# Nanobody designs against a winged helix-turn-helix protein from Aphanizomenon flos-aquae

The surface covered by this nanobody consisted of short helical stretches, neighbouring loops and the C-terminal tail of the target, a winged helix-turn-helix domain-containing protein from Aphanizomenon flos-aquae WA102. Both the complexes and the binding outcomes were computed, and nothing was measured.

Target sequence: MSNSNPTQAQVILDHLLSGKPLTALDALNEYGCFRLAARVHELRRAGHDIQEVMVSSKAGKRHAQYFIRTFQLEAA

Starting nanobody (VHH): QVQLVESGGGLVQAGGSLRLSCAVSGRGVIIYGVGWFRQAPGKEREFVAGISLYRSKTYVADSAKGRFTISRDNAKNSVYLQMDSLKPEDTALYYCAASDDPYVRDYYSESAYDYWGQGTQVTVSS

Residues are numbered sequentially along each chain, without an antibody numbering scheme. A script chose the mutations, all in the binder, and each design was compared with the parent sequence, meaning the best one up to that point. The starting nanobody could not be placed reliably on the target.

## S56G

Binder S56, in CDR2, had no assignable contacts, and glycine removed its side chain. Predicted binding with S56G worsened. The placement stayed uncertain, so the lost hydroxyl and the added flexibility were only possible causes.

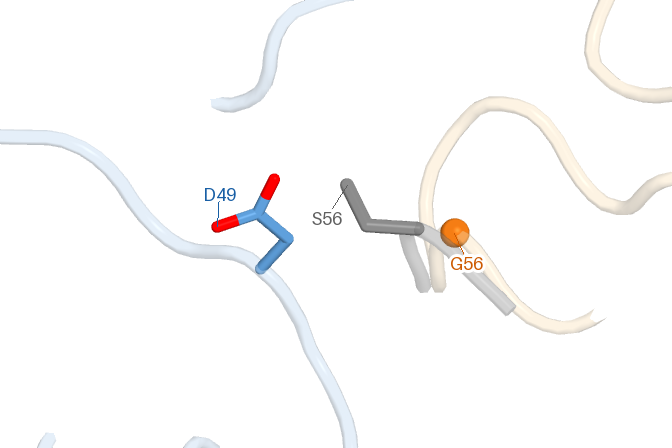
S56G near target D49, with the old side chain in gray, the new one in orange and target residues in blue. The close-ups each come from a single predicted structure, whose polar contacts are dashed; the text counts only contacts that most of the models share.

## I30Q

Glutamine replaced the hydrophobic I30 of CDR1, whose partners were unknown. With I30Q included, the binder was predicted to underperform the parent sequence. No dependable complex emerged, though the result may reflect a preference for a nonpolar side chain here.

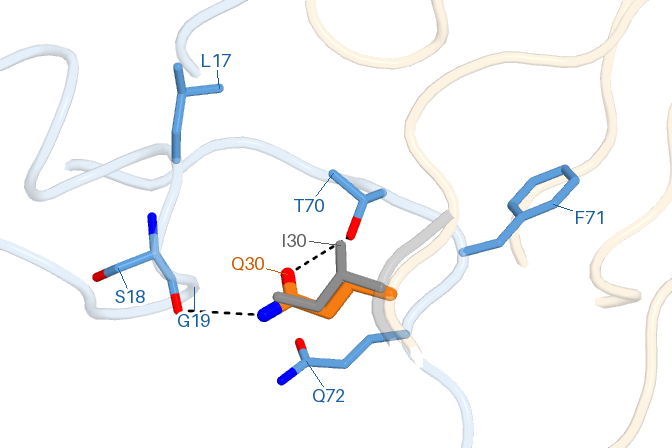
I30Q with target residues including S18, T70 and Q72.

## L53Y

In CDR2, L53 had no established contacts and became a larger, aromatic tyrosine. L53Y likely made for a looser binder, according to the prediction. The ring may have been harder to accommodate, but the model was too uncertain to show this.

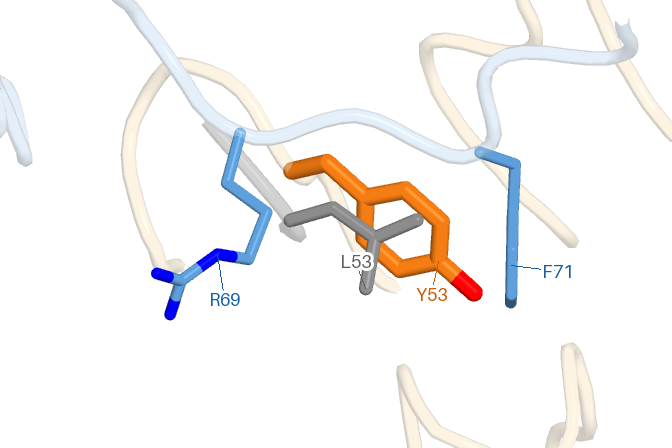
L53Y with target R69 and F71.

## G26W

G26, at the start of CDR1 and also without known partners, was exchanged for tryptophan. The computed estimate was that G26W weakened binding. The binder again had no settled position, leaving open whether bulk or lost backbone freedom mattered.

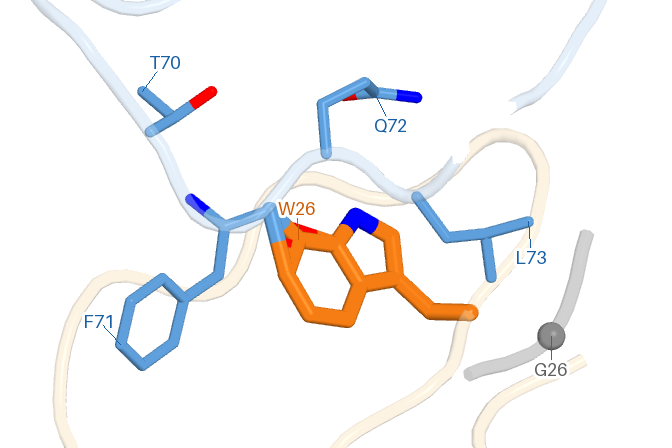
G26W with target T70, F71, Q72 and L73.

## G26A

The same glycine received only a methyl group. Computed against the parent sequence, G26A was negative for binding. No contacts could be trusted, but losses with both a small and a large side chain suggested that the loop needed a backbone shape that glycine adopts easily.

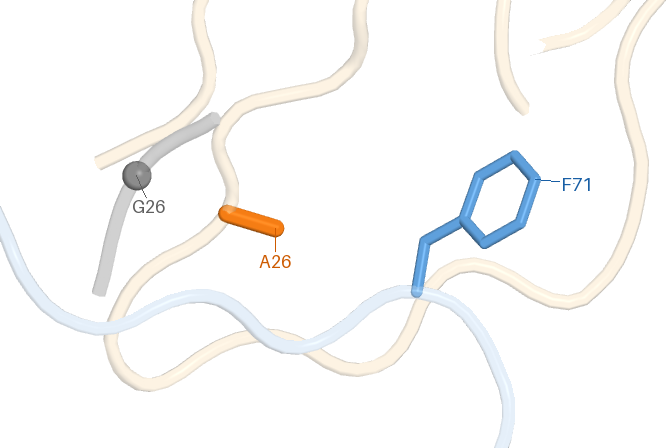
G26A near target F71, with the old binder laid onto the new pose.

## G28F, Y32W and Y103F

This design put phenylalanine at G28 and tryptophan at Y32 in CDR1, and removed the hydroxyl of Y103 in CDR3. None of the three had defined contacts. Predicted binding worsened with the set. The complex remained unresolved, and no single mutation could be blamed.

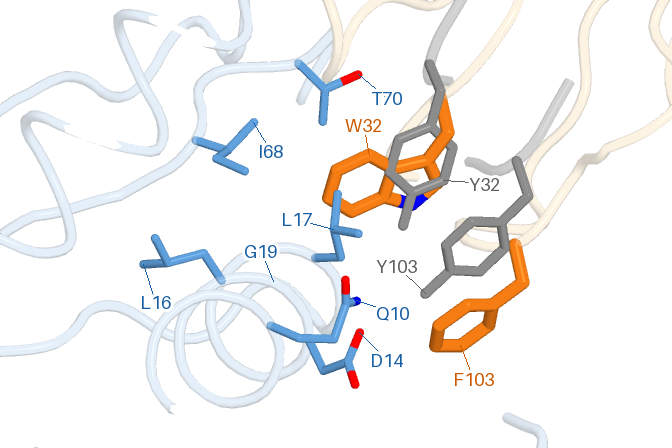
Y32W and Y103F with target residues including D14, L17 and T70.

## I31S

I31 in CDR1, with no identifiable partner, was shortened to a polar serine. Carrying I31S, the binder was expected to fall behind the parent sequence. Lost hydrophobic surface was a plausible cause, although there was no reliable structure to confirm it.

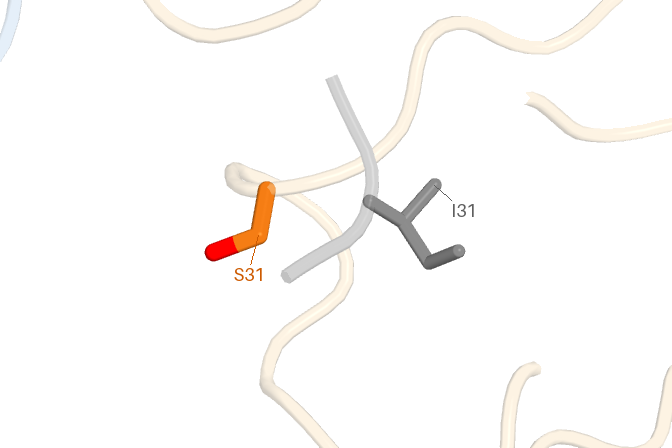
I31S, with the old binder laid onto the new pose and no target residue close enough to draw.

## V29N

Asparagine replaced V29, another CDR1 residue without assigned contacts. V29N left the modelled binding neither clearly tighter nor looser. The placement was still doubtful, but the position appeared to tolerate a polar side chain. The starting nanobody remained the parent sequence.

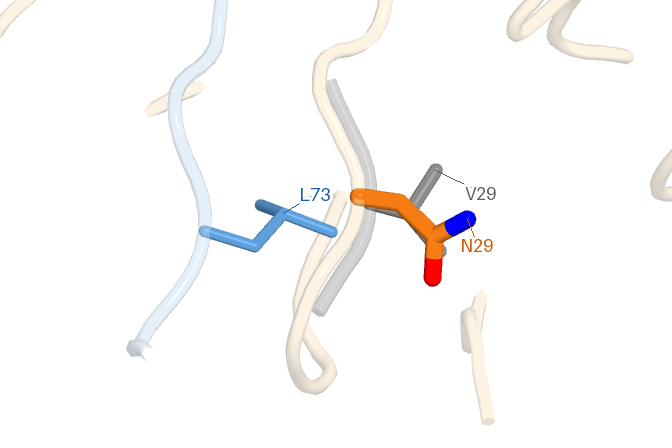
V29N beside target L73.

## R105K

R105 in CDR3 had no known contacts, and lysine kept its positive charge with a smaller end group. The prediction was that R105K strengthened binding. The binder now took a defined position on the target, yet K105 made no consistent contact with it, so any effect was probably indirect, perhaps through the shape of CDR3. R105K was carried forward.

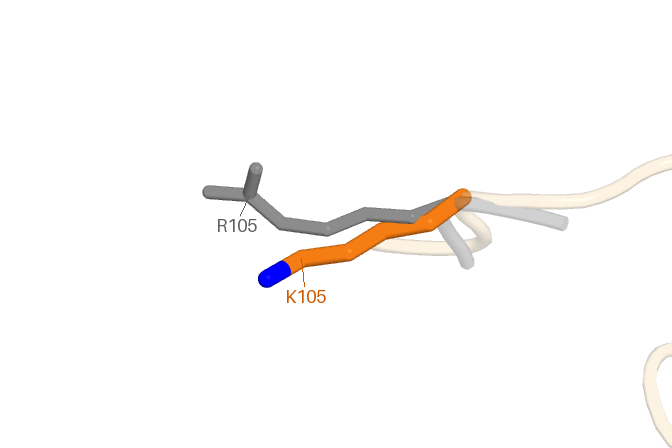
R105K, with no target residue close enough to draw.

## R27V, V29F and R55N

In CDR1, R27 lay against target A75, and V29 formed a backbone hydrogen bond with target L73. In CDR2, R55 rested on target G47 and H48 and hydrogen-bonded to H48 and the backbone of A46. Their joint replacement by valine, phenylalanine and asparagine was strongly negative for computed binding.

The defined pose disappeared. Asparagine may have been too short to reproduce the arginine's bonds, but the CDR1 mutations could also have been responsible.

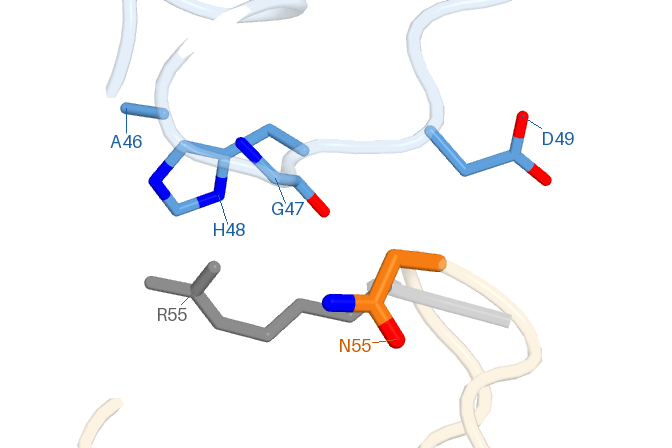
R55N with target A46, G47, H48 and D49, the variant laid onto the earlier design's pose.

## G26Y, G28R and P102F

Large side chains replaced G26, which grazed target L73, G28, which shared a backbone hydrogen bond with that residue, and P102 of CDR3, which brushed target L17. Predicted binding worsened sharply, and the binder could no longer be placed with confidence. Changing two glycines and a proline could have reshaped both loops, though their separate effects were unknown.

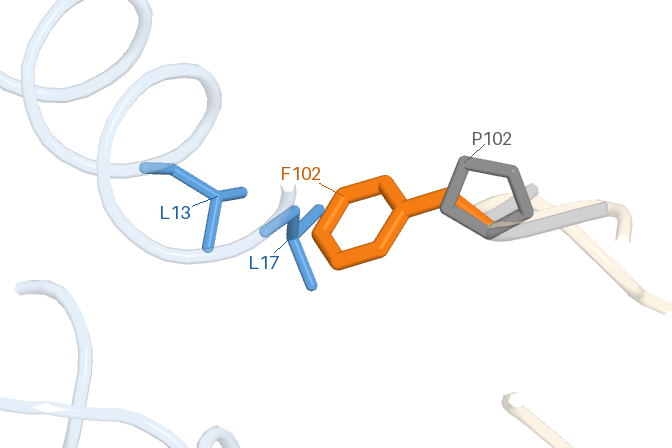
P102F with target L13 and L17, the variant laid onto the earlier design's pose.

## Y54D

Y54 in CDR2 packed against target L17 and H48 and made a backbone hydrogen bond with target D49. With aspartate in its place, the binder was predicted to outbind the parent sequence by a wide margin.

D54 kept the L17 contact and the backbone bond but no longer packed on H48. Binder R55 also stopped packing on target H48, as did binder N74 on target F71. These losses did not explain the gain, though a short, polar side chain may have fitted better than the ring. Y54D was carried forward.

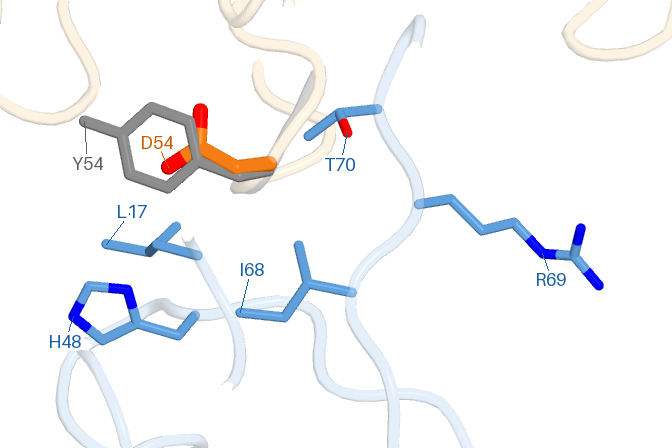
Y54D with target residues including L17, H48 and I68.

## D54L

The new D54, touching target L17 and backbone-bonded to target D49, was changed to leucine, similar in shape but nonpolar. D54L likely made a much looser binder in the model.

L54 kept both contacts. Binder N74 gained packing on target F71 and a hydrogen bond to the target T70 backbone, while binder R55 lost its hydrogen bond to target H48. Since both tyrosine and leucine fared far worse than aspartate, the position seemed to favor a small acidic group over hydrophobic bulk.

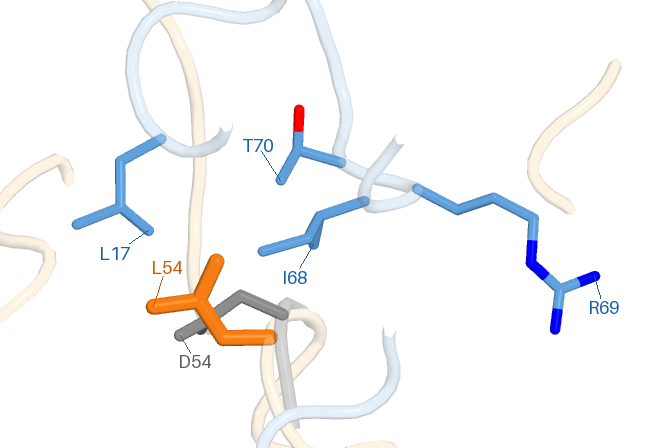
D54L with target L17, I68, R69 and T70.

## Y32P

Y32 in CDR1 packed against target L17 and T70 and hydrogen-bonded to the L17 backbone. The computed estimate was that proline here greatly weakened binding. No reliable pose survived. Proline lacks both the ring and the hydroxyl of tyrosine and constrains the backbone, any of which could have contributed.

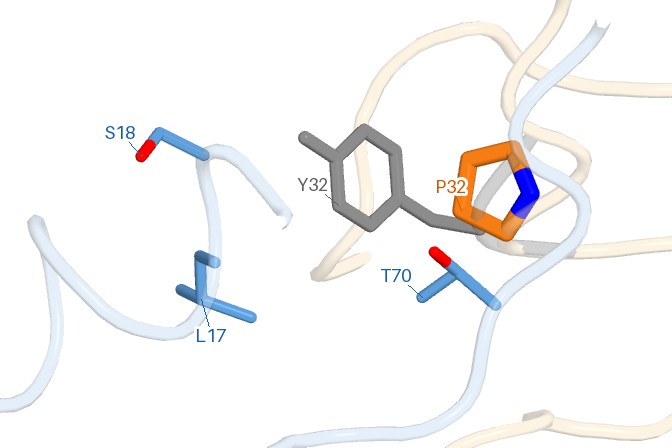
Y32P with target L17, S18 and T70, the variant laid onto the earlier design's pose.

## V29S, S52D and Y108R

V29 was backbone-bonded to target L73, whereas S52 in CDR2 and Y108 in CDR3 had no lasting target contacts. They became serine, aspartate and arginine, respectively. Computed against the parent sequence, the combination was positive for binding.

S29 kept the backbone bond, and neither D52 nor R108 engaged the target steadily. Binder D54, however, gained a hydrogen bond to target H48 and packing against H48 and I68. CDR2 may have become better seated, but no one mutation could take the credit. All three were carried forward.

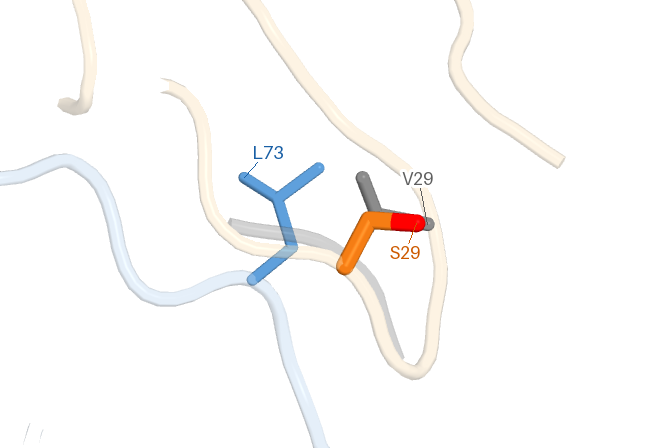
V29S beside target L73.

## R27N

R27, now resting on the target's terminal A76, was changed to the shorter, neutral asparagine. Predicted binding with R27N held about level.

N27 only skimmed target E74, A75 and A76, while binder V34 gained contact with target F71 and binder N77 with target L73. The arginine's contact with the tip of the tail therefore seemed dispensable, or was offset by these gains. The parent sequence was retained.

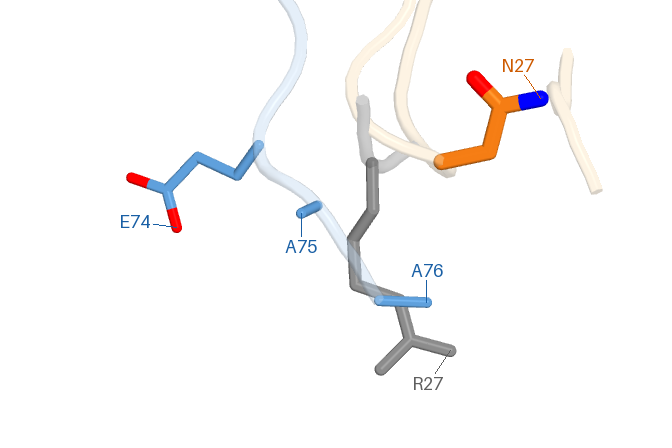
R27N with target E74, A75 and A76.

## G28V

G28, whose backbone now hydrogen-bonded to that of target E74, became a branched valine. With G28V included, the binder was expected to underperform the parent sequence badly.

V28 lost that bond and made only glancing contact with target L73. Binder N74 also lost its bond to the target T70 backbone and its packing on target F71. A side chain here probably disturbed the pairing of CDR1 with the tail, consistent with the earlier losses in designs containing G28F or G28R.

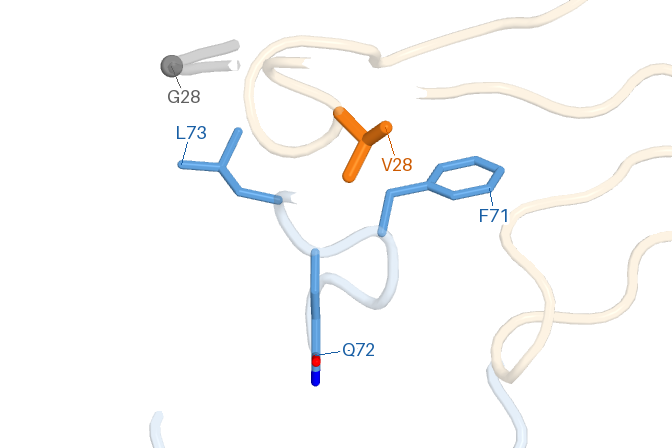
G28V with target F71, Q72 and L73, the old binder laid onto the new pose.

## S29T

S29, backbone-bonded to target L73, gained a methyl group as threonine. S29T likely made the binder neither tighter nor looser in the prediction. T29 kept the same bond, and a contact made through the backbone would plausibly be indifferent to so small a change. The parent sequence was retained.

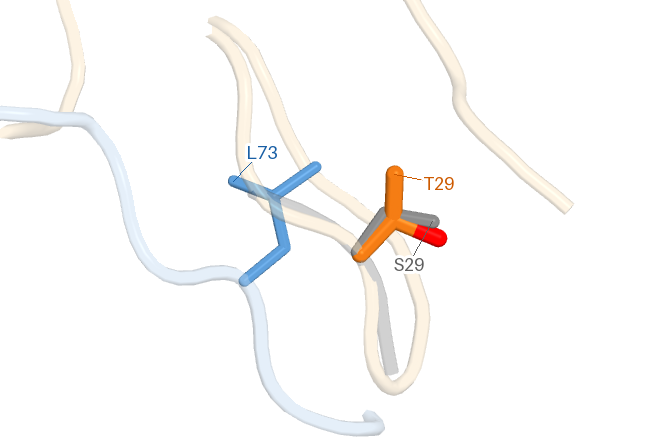
S29T beside target L73.

## The resulting design

The best design overall carried V29S, S52D, Y54D, R105K and Y108R. Its predicted binding was far better than that of the starting nanobody, and its interface was modelled with confidence.

Final sequence: QVQLVESGGGLVQAGGSLRLSCAVSGRGSIIYGVGWFRQAPGKEREFVAGIDLDRSKTYVADSAKGRFTISRDNAKNSVYLQMDSLKPEDTALYYCAASDDPYVKDYRSESAYDYWGQGTQVTVSS

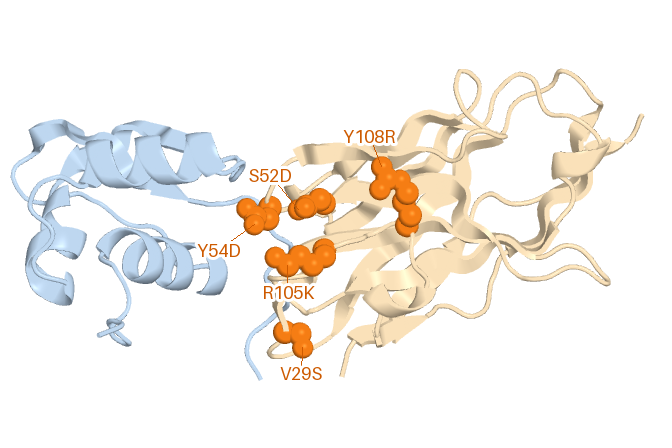
The final complex, with the target in pale blue, the binder in pale orange and side chains that differ from the start as orange spheres.

## What the predictions favored on this target

The target's tail was held by backbone pairing with CDR1: binder G26 and G28 with target E74, binder S29 with target L73, and binder I31 with target F71. The predictions favored glycine at 26 and 28, whereas 27 accepted arginine or asparagine and 29 accepted small or polar residues. Target F71 and L73 were covered by nonpolar side chains, including binder I31, L53 and the framework's V2, V24 and V79. Framework R72 and N74 of the binder hydrogen-bonded to the backbone of target R69 and T70, although this placed the two arginines' like charges close together.

Around target L17, the favored designs kept two binder tyrosines: Y32, bonded to the L17 backbone, and Y103, bonded to target D14. Binder I30 packed nearby on target S18, T70 and Q72. At the target's A46 to D49 stretch, the clearest preference was for aspartate at binder position 54, flanked by R55 reaching the target A46 backbone and S56 hydrogen-bonding to target D49. Lysine was favored over arginine at binder position 105, despite making no steady contact.

The predictions argued against side chains at binder positions 26 and 28, polar replacements for I30 or I31, proline at 32, tyrosine at 53, hydrophobic bulk at 54 and glycine at 56.